A helical surface that mixes exposed hydrophobic side chains with lysines and arginines poses a double problem: a binder must cover the greasy patches while accommodating the positive charges beside them. Such was the site here, on a sequence from the retrovirus-related Pol polyprotein of transposon TNT 1-94 from fabids, possibly a single domain. All structures and outcomes below were computed, with the interface as the basis for comparison, and none was measured.

The target sequence was: MARETSAAAMRTKLEKLYMRKSLMNRLYLKQRLYSFKMQEGKSIKDQMDEFNKIIDDLANVYVKIDDEDQAVKLLSSLPKSYEHFVDAMLYGREQKLTLEEVQSALNSKELKKK

The starting design, an 83-residue minibinder, was: SMKKEIKEEMMELVDDLEEDADELSKEEVLEVLEPFIIILDENEKKFLRKMKKLKKEIKKGSDDEVKEFIKKLKKIVKKLLKN

This is the structural model for those sequences.
């Protein structure tokens, strides 16, 4: 009985290589999310688009982040000048915060500047 | 500080390398070190220095030493996970 085949061995090797590269990519994208911080003085809208891109990239590699965790991360990434906005989002409501609520409130705040 | 989930995923990669050590080249180990260095640069300067030292050792070494490189990598990540 043949205990090895070249085609089967190569297929297994390629599958392991693919899985390793996939794991490395997922790890890198998670770190991009955790390290995300907005810069003071830059467009909040543009930086929200950068945040959403990271979330989209994670979804494309089948990593799902709880919506509440996304919302909390976005709040924590805001510049210090937004500390009162962050306080209002965290303390004036129930603890089930959503990403849409945070982004809608940020969009409304940025429109009010006009 | 670095999330425990990320440290655990780093260990998963090291365990994967260890399982395949007989078939790996030093370049394949270096491929795993590159994202580790990026992650550590933002979070853990002590472990970053250890990882960069290992990277230099691997670049100078040979494929015959891959098992030893993986053991050193595993030791660094185990200490990181306990931190």
């Amino acid at each position: 009985m043949a205990r090895e085949t070249s085609a089967a061995a190569m297929r297994t090797k390629l599958e392991k290589l693919y899985m390793r590269k996939s794991l490395m990519n997922r790890l890198y994208l998670k770190q991009r999310l955790y390290s995300f911080k907005m810069q003071e003085g830059k467009s909040i809208k543009d930086q929200m688009d950068e945040f959403n891109k990271i979330i989209d990239d994670l979804a494309n590699v089948y990593v799902k982040i709880d919506d509440e965790d996304q919302a909390v991360k976005l709040l924590s990434s805001l510049p210090k000048s937004y500390e009162h906005f962050v306080d209002a989002m965290l303390y004036g409501r129930e603890q089930k915060l959503t990403l849409e609520e945070v982004q809608s409130a940020l969009n409304s705040k940025e429109l009010k500047k006009k | 500080s670095m999330k425990k989930e990320i440290k655990e995923e780093m260990m998963e990669l090291v365990d994967d390398l260890e399982e395949d050590a007989d078939e790996l080249s030093k370049e394949e180990v270096l491929e795993v070190l590159e994202p580790f260095i990026i992650i550590l640069d933002e979070n853990e300067k002590k472990f970053l220095r250890k990882m960069k030292k290992l990277k230099k050792e691997i670049k100078k070494g040979s494929d015959d030493e891959v098992k030893e490189f993986i053991k050193k990598l595993k030791k660094i990540v185990k200490k990181l996970l306990k931190n």

The binder's first two helices lay against target Leu23, Met24, Leu27 and Tyr34, with acidic side chains reaching toward target Lys16, Arg20, Lys21 and Lys30. Each step altered the template, meaning the best design so far, and was compared with it.

Step 1 made the change V32W in the binder's second helix, where valine rested against target Arg20 and Met24. The predicted verdict was an impaired binder, and the template stood. The variant could not be placed reliably on the target, so its contacts were unknown. The indole may have been too large for the space that valine filled.

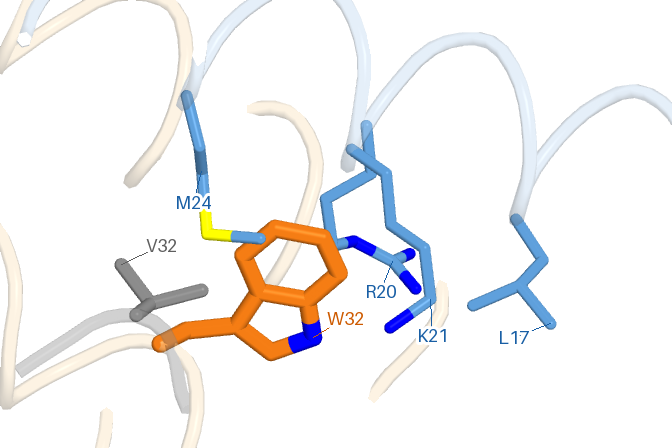
The V32W variant is laid onto the template's pose near target Arg20 and Met24, with the old side chain gray, the new one orange and target residues blue. Throughout, dashed lines are the polar contacts of just the one model drawn; only those that persist from model to model count as bonds in the text.

Step 2 combined E9K and L24R. Binder Glu9, in the first helix, touched target Leu27 and formed a salt bridge with Lys30, while binder Leu24, in a loop, grazed target Arg20. The variant was predicted to bind far less strongly and was discarded. No dependable binding geometry emerged. Both changes put positive charge near positive target residues, making repulsion a plausible cause, though their shares could not be separated.

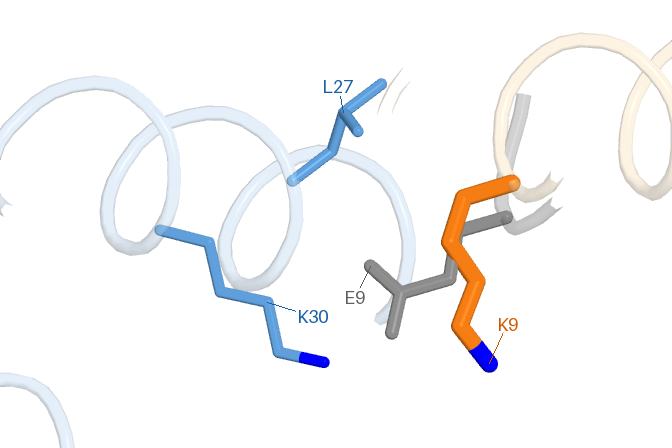
The E9K change is shown with target Leu27 and Lys30.

Step 3 tested M2L near the start of the first helix, where methionine had no consistent contact with the target. Introducing it gave a predicted improvement in binding, and the variant became the template. The leucine settled against target Lys30, Leu33 and Tyr34. Being branched and less flexible than methionine, it probably covered this patch at a smaller cost in conformational freedom.

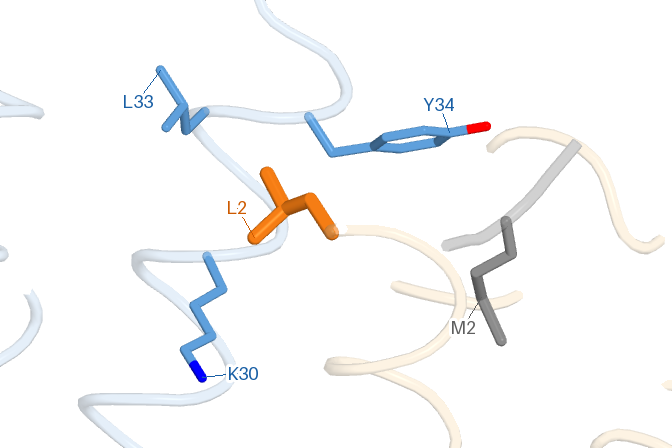
The M2L change is shown beside target Lys30, Leu33 and Tyr34, with the old binder laid onto the new pose.

Step 4 was E9D, shortening the binder glutamate that now both lay along target Lys30 and paired with its charge. The computed verdict was an improved binder, so the change was carried forward. Aspartate kept the salt bridge and touched target Leu27, although binder Leu13 lost contact with target Arg20. The shorter side chain may have fitted the gap between the helices more closely.

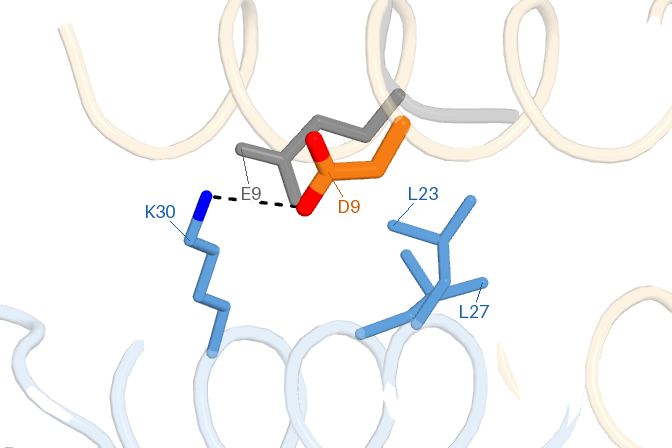
The E9D change is shown with target Leu23, Leu27 and Lys30.

Step 5 paired L2E with D9W. Binder Leu2 covered target Lys30, Leu33 and Tyr34, and binder Asp9 met target Leu27 and Lys30. The variant was expected to bind about as strongly, and the template was retained. Glu2 formed a salt bridge with target Lys30 and a hydrogen bond to Tyr34, while Trp9 spread across target Leu23, Arg26, Lys30 and Val63. Elsewhere, binder Glu5 lost its bridge to target Lys30 and binder Glu19 gained one to target Lys16. The two altered positions seemed to have traded charged and hydrophobic roles, with gains offsetting losses.

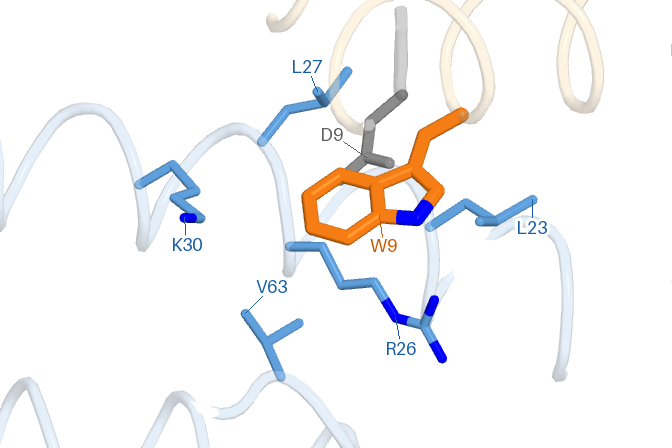
The D9W change is shown with target Leu23, Arg26, Leu27, Lys30 and Val63.

Step 6 joined D9Y to D16E, both in the first helix. Binder Asp9 touched target Leu27 and paired with Lys30, and binder Asp16 leaned on and paired with target Arg20. Together the changes brought a steep decline in predicted binding and were dropped. The variant's placement was too uncertain to reveal why. Position 9 had just accepted tryptophan, so bulk alone was a poor explanation, but this time no new acid replaced the one removed near target Lys30.

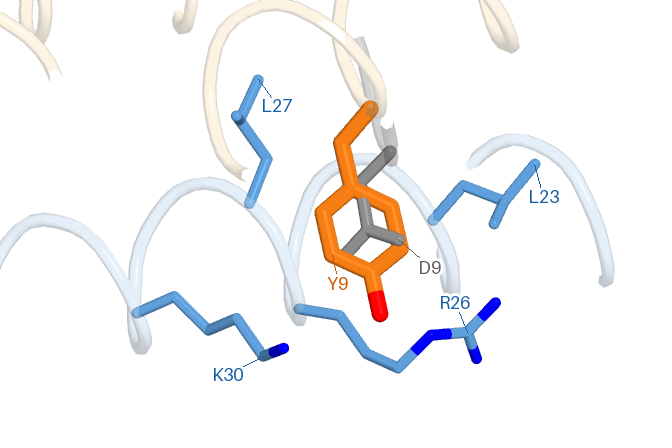
The D9Y change is shown with target Leu23, Arg26, Leu27 and Lys30.

Step 7 made the change L17K, at a first-helix leucine that lay against target Arg20. The predicted verdict was a severely impaired binder, leaving the template in place. The lysine brought its positive charge close to that arginine, probably turning a favorable nonpolar contact into a repulsive one.

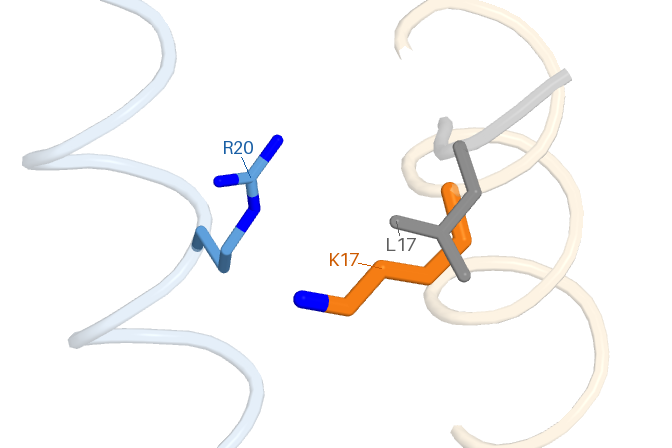
The L17K change is shown beside target Arg20.

Step 8 tried L13Y midway along the first helix, where leucine sat on target Leu23 and Met24. The variant was predicted to bind less strongly and was set aside. Tyrosine kept those contacts and also reached target Arg20. Touching more of the target was not enough, perhaps because a flat ring with a polar tip suited this patch less well than an aliphatic side chain.

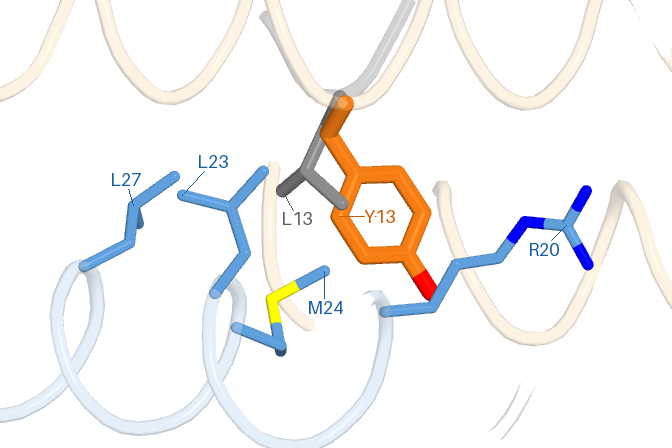
The L13Y change is shown with target Arg20, Leu23, Met24 and Leu27.

Step 9 was F36I, replacing a second-helix ring that touched target Leu27. It produced no real shift in predicted binding and was not adopted. Isoleucine made no lasting contact with the target. The ring's contribution was apparently modest, possibly because other binder residues also covered target Leu27.

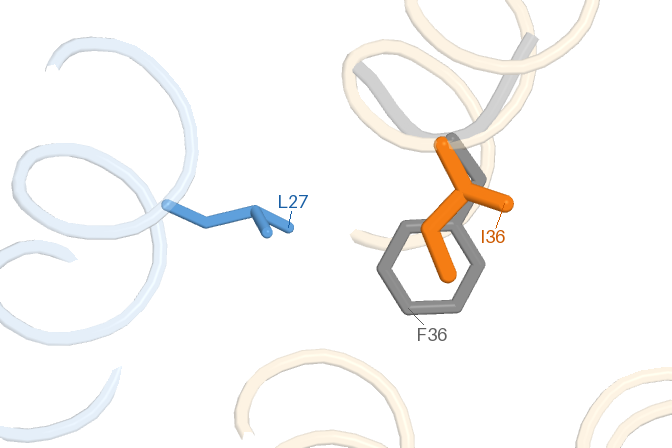
The F36I change is shown beside target Leu27.

Step 10 introduced E5Y in the first helix, where glutamate formed a salt bridge with target Lys30. The computed verdict was a greatly impaired binder, and the glutamate stayed. Tyrosine lay against target Lys30 and the loop residue Ile65, while binder Leu2 lost its contact with that lysine. The ring probably cost both a charge pair and some neighboring packing. The same bridge had vanished in step 5 without net harm, but there Glu2 supplied another.

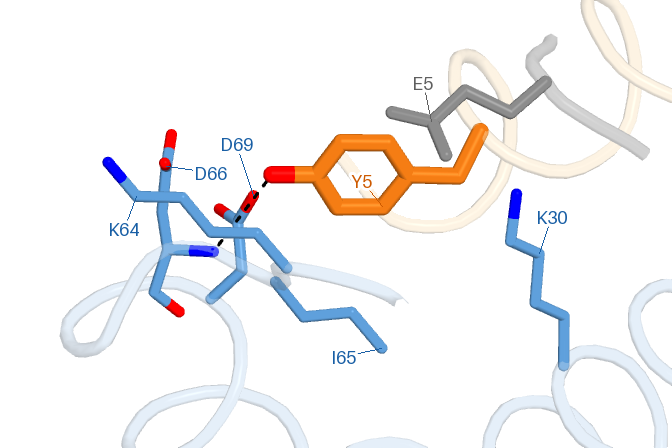
The E5Y change is shown with target Lys30, Lys64, Ile65, Asp66 and Asp69.

Step 11 combined L24F and E31Q. The binder's loop residue Leu24 only brushed target Arg20, and its second-helix Glu31 paired with target Lys21. The variant was expected to bind much less strongly and was not kept. Phe24 pressed on target Arg20, which lost contact with binder Leu17, while binder Gln31 gave up the salt bridge and merely skimmed target Met24. Crowding around the arginine may have contributed, but neither change was isolated.

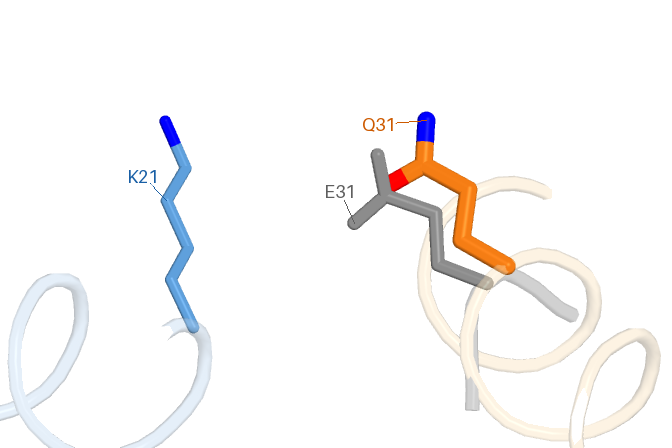
The E31Q change is shown beside target Lys21.

Step 12 altered the same binder glutamate alone, with E31I removing the partner of target Lys21. Predicted binding hardly shifted, and the template remained. Isoleucine rested on target Met24 instead. Either the salt bridge was worth little or the new hydrophobic contact repaid its loss, as glutamine could scarcely have done.

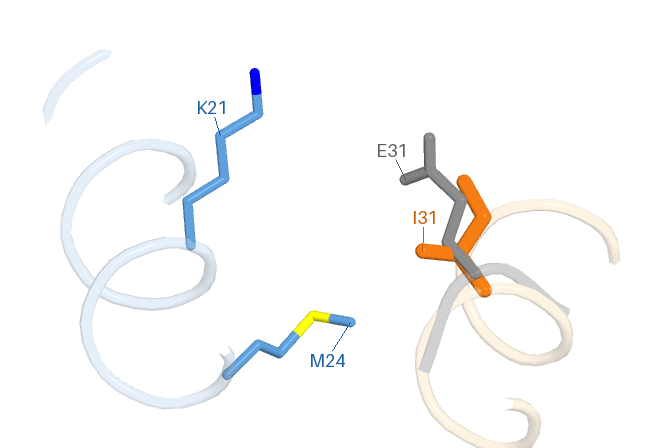
The E31I change is shown with target Lys21 and Met24.

Step 13 tested P35F in the second helix, where proline touched target Met24. The predicted verdict was an equivalent binder, so proline was retained. Phenylalanine extended over target Met24, Leu27 and Tyr28, and the backbone of binder Ile39 gained a hydrogen bond to target Gln31. Binder Phe36, however, lost target Leu27, suggesting that one ring had largely taken over from another.

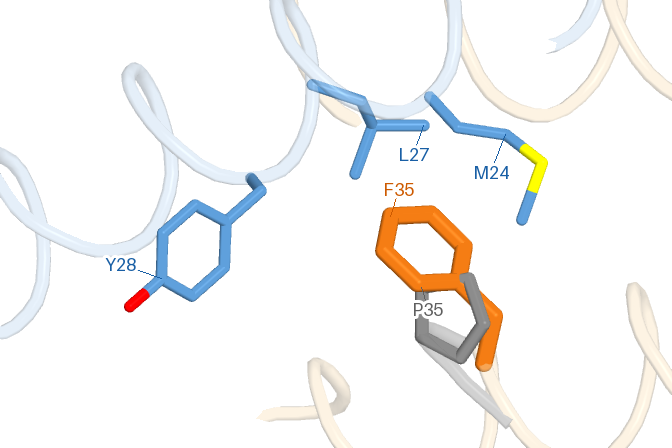
The P35F change is shown with target Met24, Leu27 and Tyr28.

Step 14 paired L2F with E12Q. Binder Leu2 lay on target Lys30, Leu33 and Tyr34, and binder Glu12, also in the first helix, touched target Leu23. The variant was predicted to bind less strongly and was discarded. Both new residues kept those contacts, and Phe2 added target Ile65. Farther along, target Arg20 lost binder Asp16, Leu17 and Asp20 while gaining a salt bridge to binder Glu28. This rearrangement, or the reduced negative charge, may have mattered, but neither change could be blamed alone.

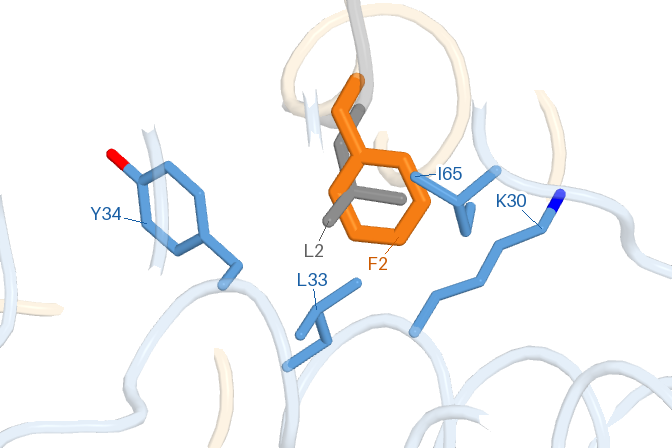
The L2F change is shown with target Lys30, Leu33, Tyr34 and Ile65.

Step 15 was D20Q, neutralizing a first-helix aspartate that formed salt bridges with target Lys16 and Arg20. It left predicted binding essentially unchanged and was not carried forward. Glutamine simply lay against target Lys16. Salt bridges at the edge of an interface compete with water, which may explain why these were dispensable.

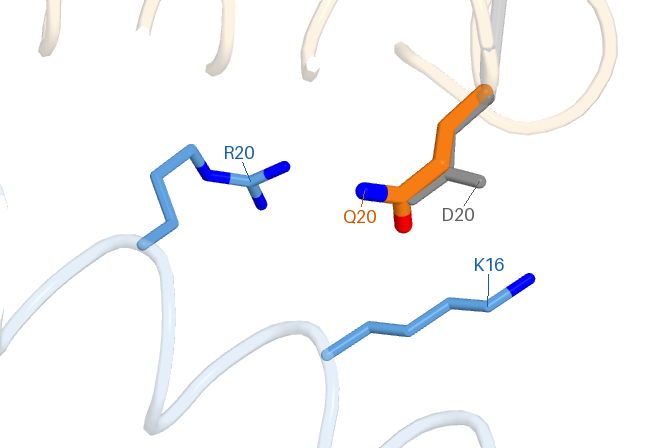
The D20Q change is shown with target Lys16 and Arg20.

Step 16 combined D9E and N43D. Binder Asp9 met target Leu27 and Lys30, and binder Asn43, in the second helix, touched target Tyr34. The computed verdict was an impaired binder, and the template stood. Glu9 bridged target Arg26 and Lys30 but left Leu27, and Asp43 had no stable partner. The result agreed with the preference for aspartate in step 4, although the lost tyrosine contact could also have counted.

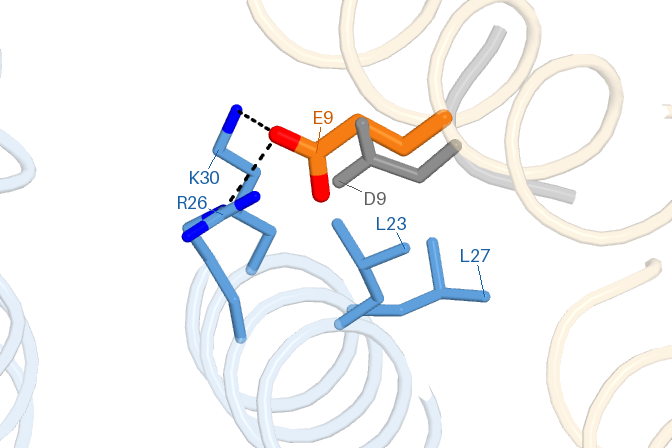
The D9E change is shown with target Leu23, Arg26, Leu27 and Lys30.

Step 17 tried L13N, at the binder leucine covering target Leu23 and Met24. The variant was expected to bind less strongly and was dropped. Asparagine touched the same residues, while binder Asp16 gained contact with target Leu23 and binder Leu17 lost target Arg20. An amide sheds water at a cost that hydrophobic neighbors cannot repay, so this result, like that for tyrosine, suggested a preference for an aliphatic side chain.

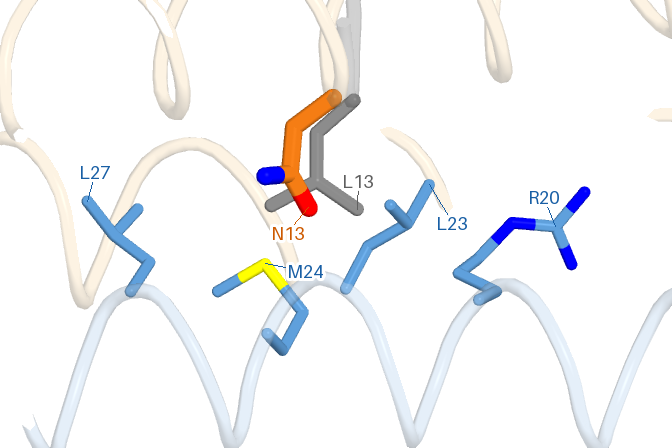
The L13N change is shown with target Arg20, Leu23, Met24 and Leu27.

Step 18 joined L13I to D16F. Binder Leu13 sat on target Leu23 and Met24, and binder Asp16 lay against target Arg20 in a salt bridge. Introducing the pair gave a predicted improvement in binding, and the variant became the template. Ile13 kept leucine's contacts and added target Leu27, while Phe16 covered target Lys16, Met19, Arg20 and Leu23. Target Arg20 lost binder Leu17 and Asp20 but gained binder Val32 and a salt bridge to Glu28. Binder Asn43 also formed a hydrogen bond to target Gln31. Broader hydrophobic coverage, including the carbon stems of the basic residues, probably explained the gain, though the credit belonged to the pair.

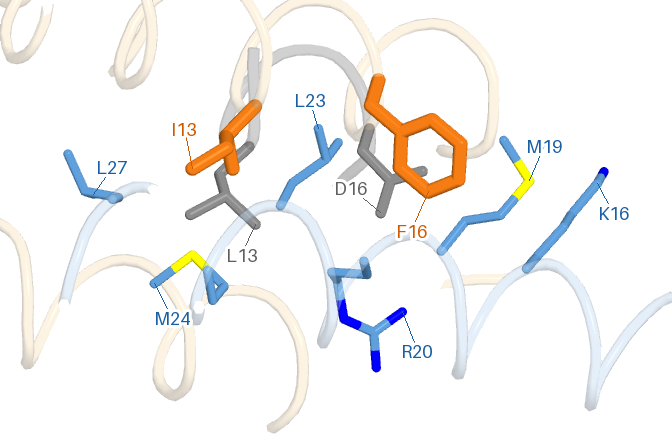
The L13I and D16F changes are shown with target Lys16, Met19, Arg20, Leu23, Met24 and Leu27.

That variant was the best design overall. It carried M2L, E9D, L13I and D16F, had a confidently modelled interface, and was predicted to bind far better than the starting design.

Its sequence was: SLKKEIKEDMMEIVDFLEEDADELSKEEVLEVLEPFIIILDENEKKFLRKMKKLKKEIKKGSDDEVKEFIKKLKKIVKKLLKN

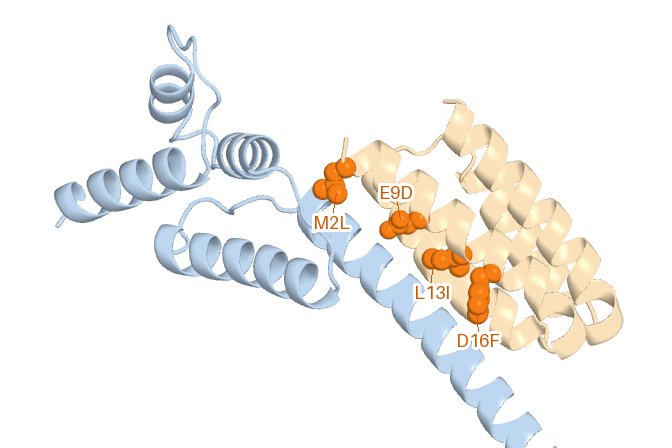
The whole final complex is shown with the target pale blue, the binder pale orange and the side chains that differ from the start as orange spheres.

The predictions favored a hydrophobic stripe along the binder's first helix: leucine at position 2 against target Leu33 and Tyr34, Ile6 and Met10 over target Leu27, and an aliphatic residue at 13 over target Leu23 and Met24, best as isoleucine together with phenylalanine at 16. They also favored acids facing target Lys30, with glutamate at binder position 5 and the shorter aspartate at 9. In the second helix, the compact Val32 was preferred to tryptophan, whereas positions 31, 35 and 36 tolerated the hydrophobic alternatives tried. The charges at binder positions 20 and 31 appeared individually replaceable.

The predictions argued against positive charge near target Arg20 and, less certainly, Lys30, against tyrosine or asparagine at binder position 13, and against removing an acid from target Lys30 without supplying another. Larger side chains often touched more of the target without improving predicted binding, so the models favored close-fitting nonpolar coverage with acidic partners alongside it.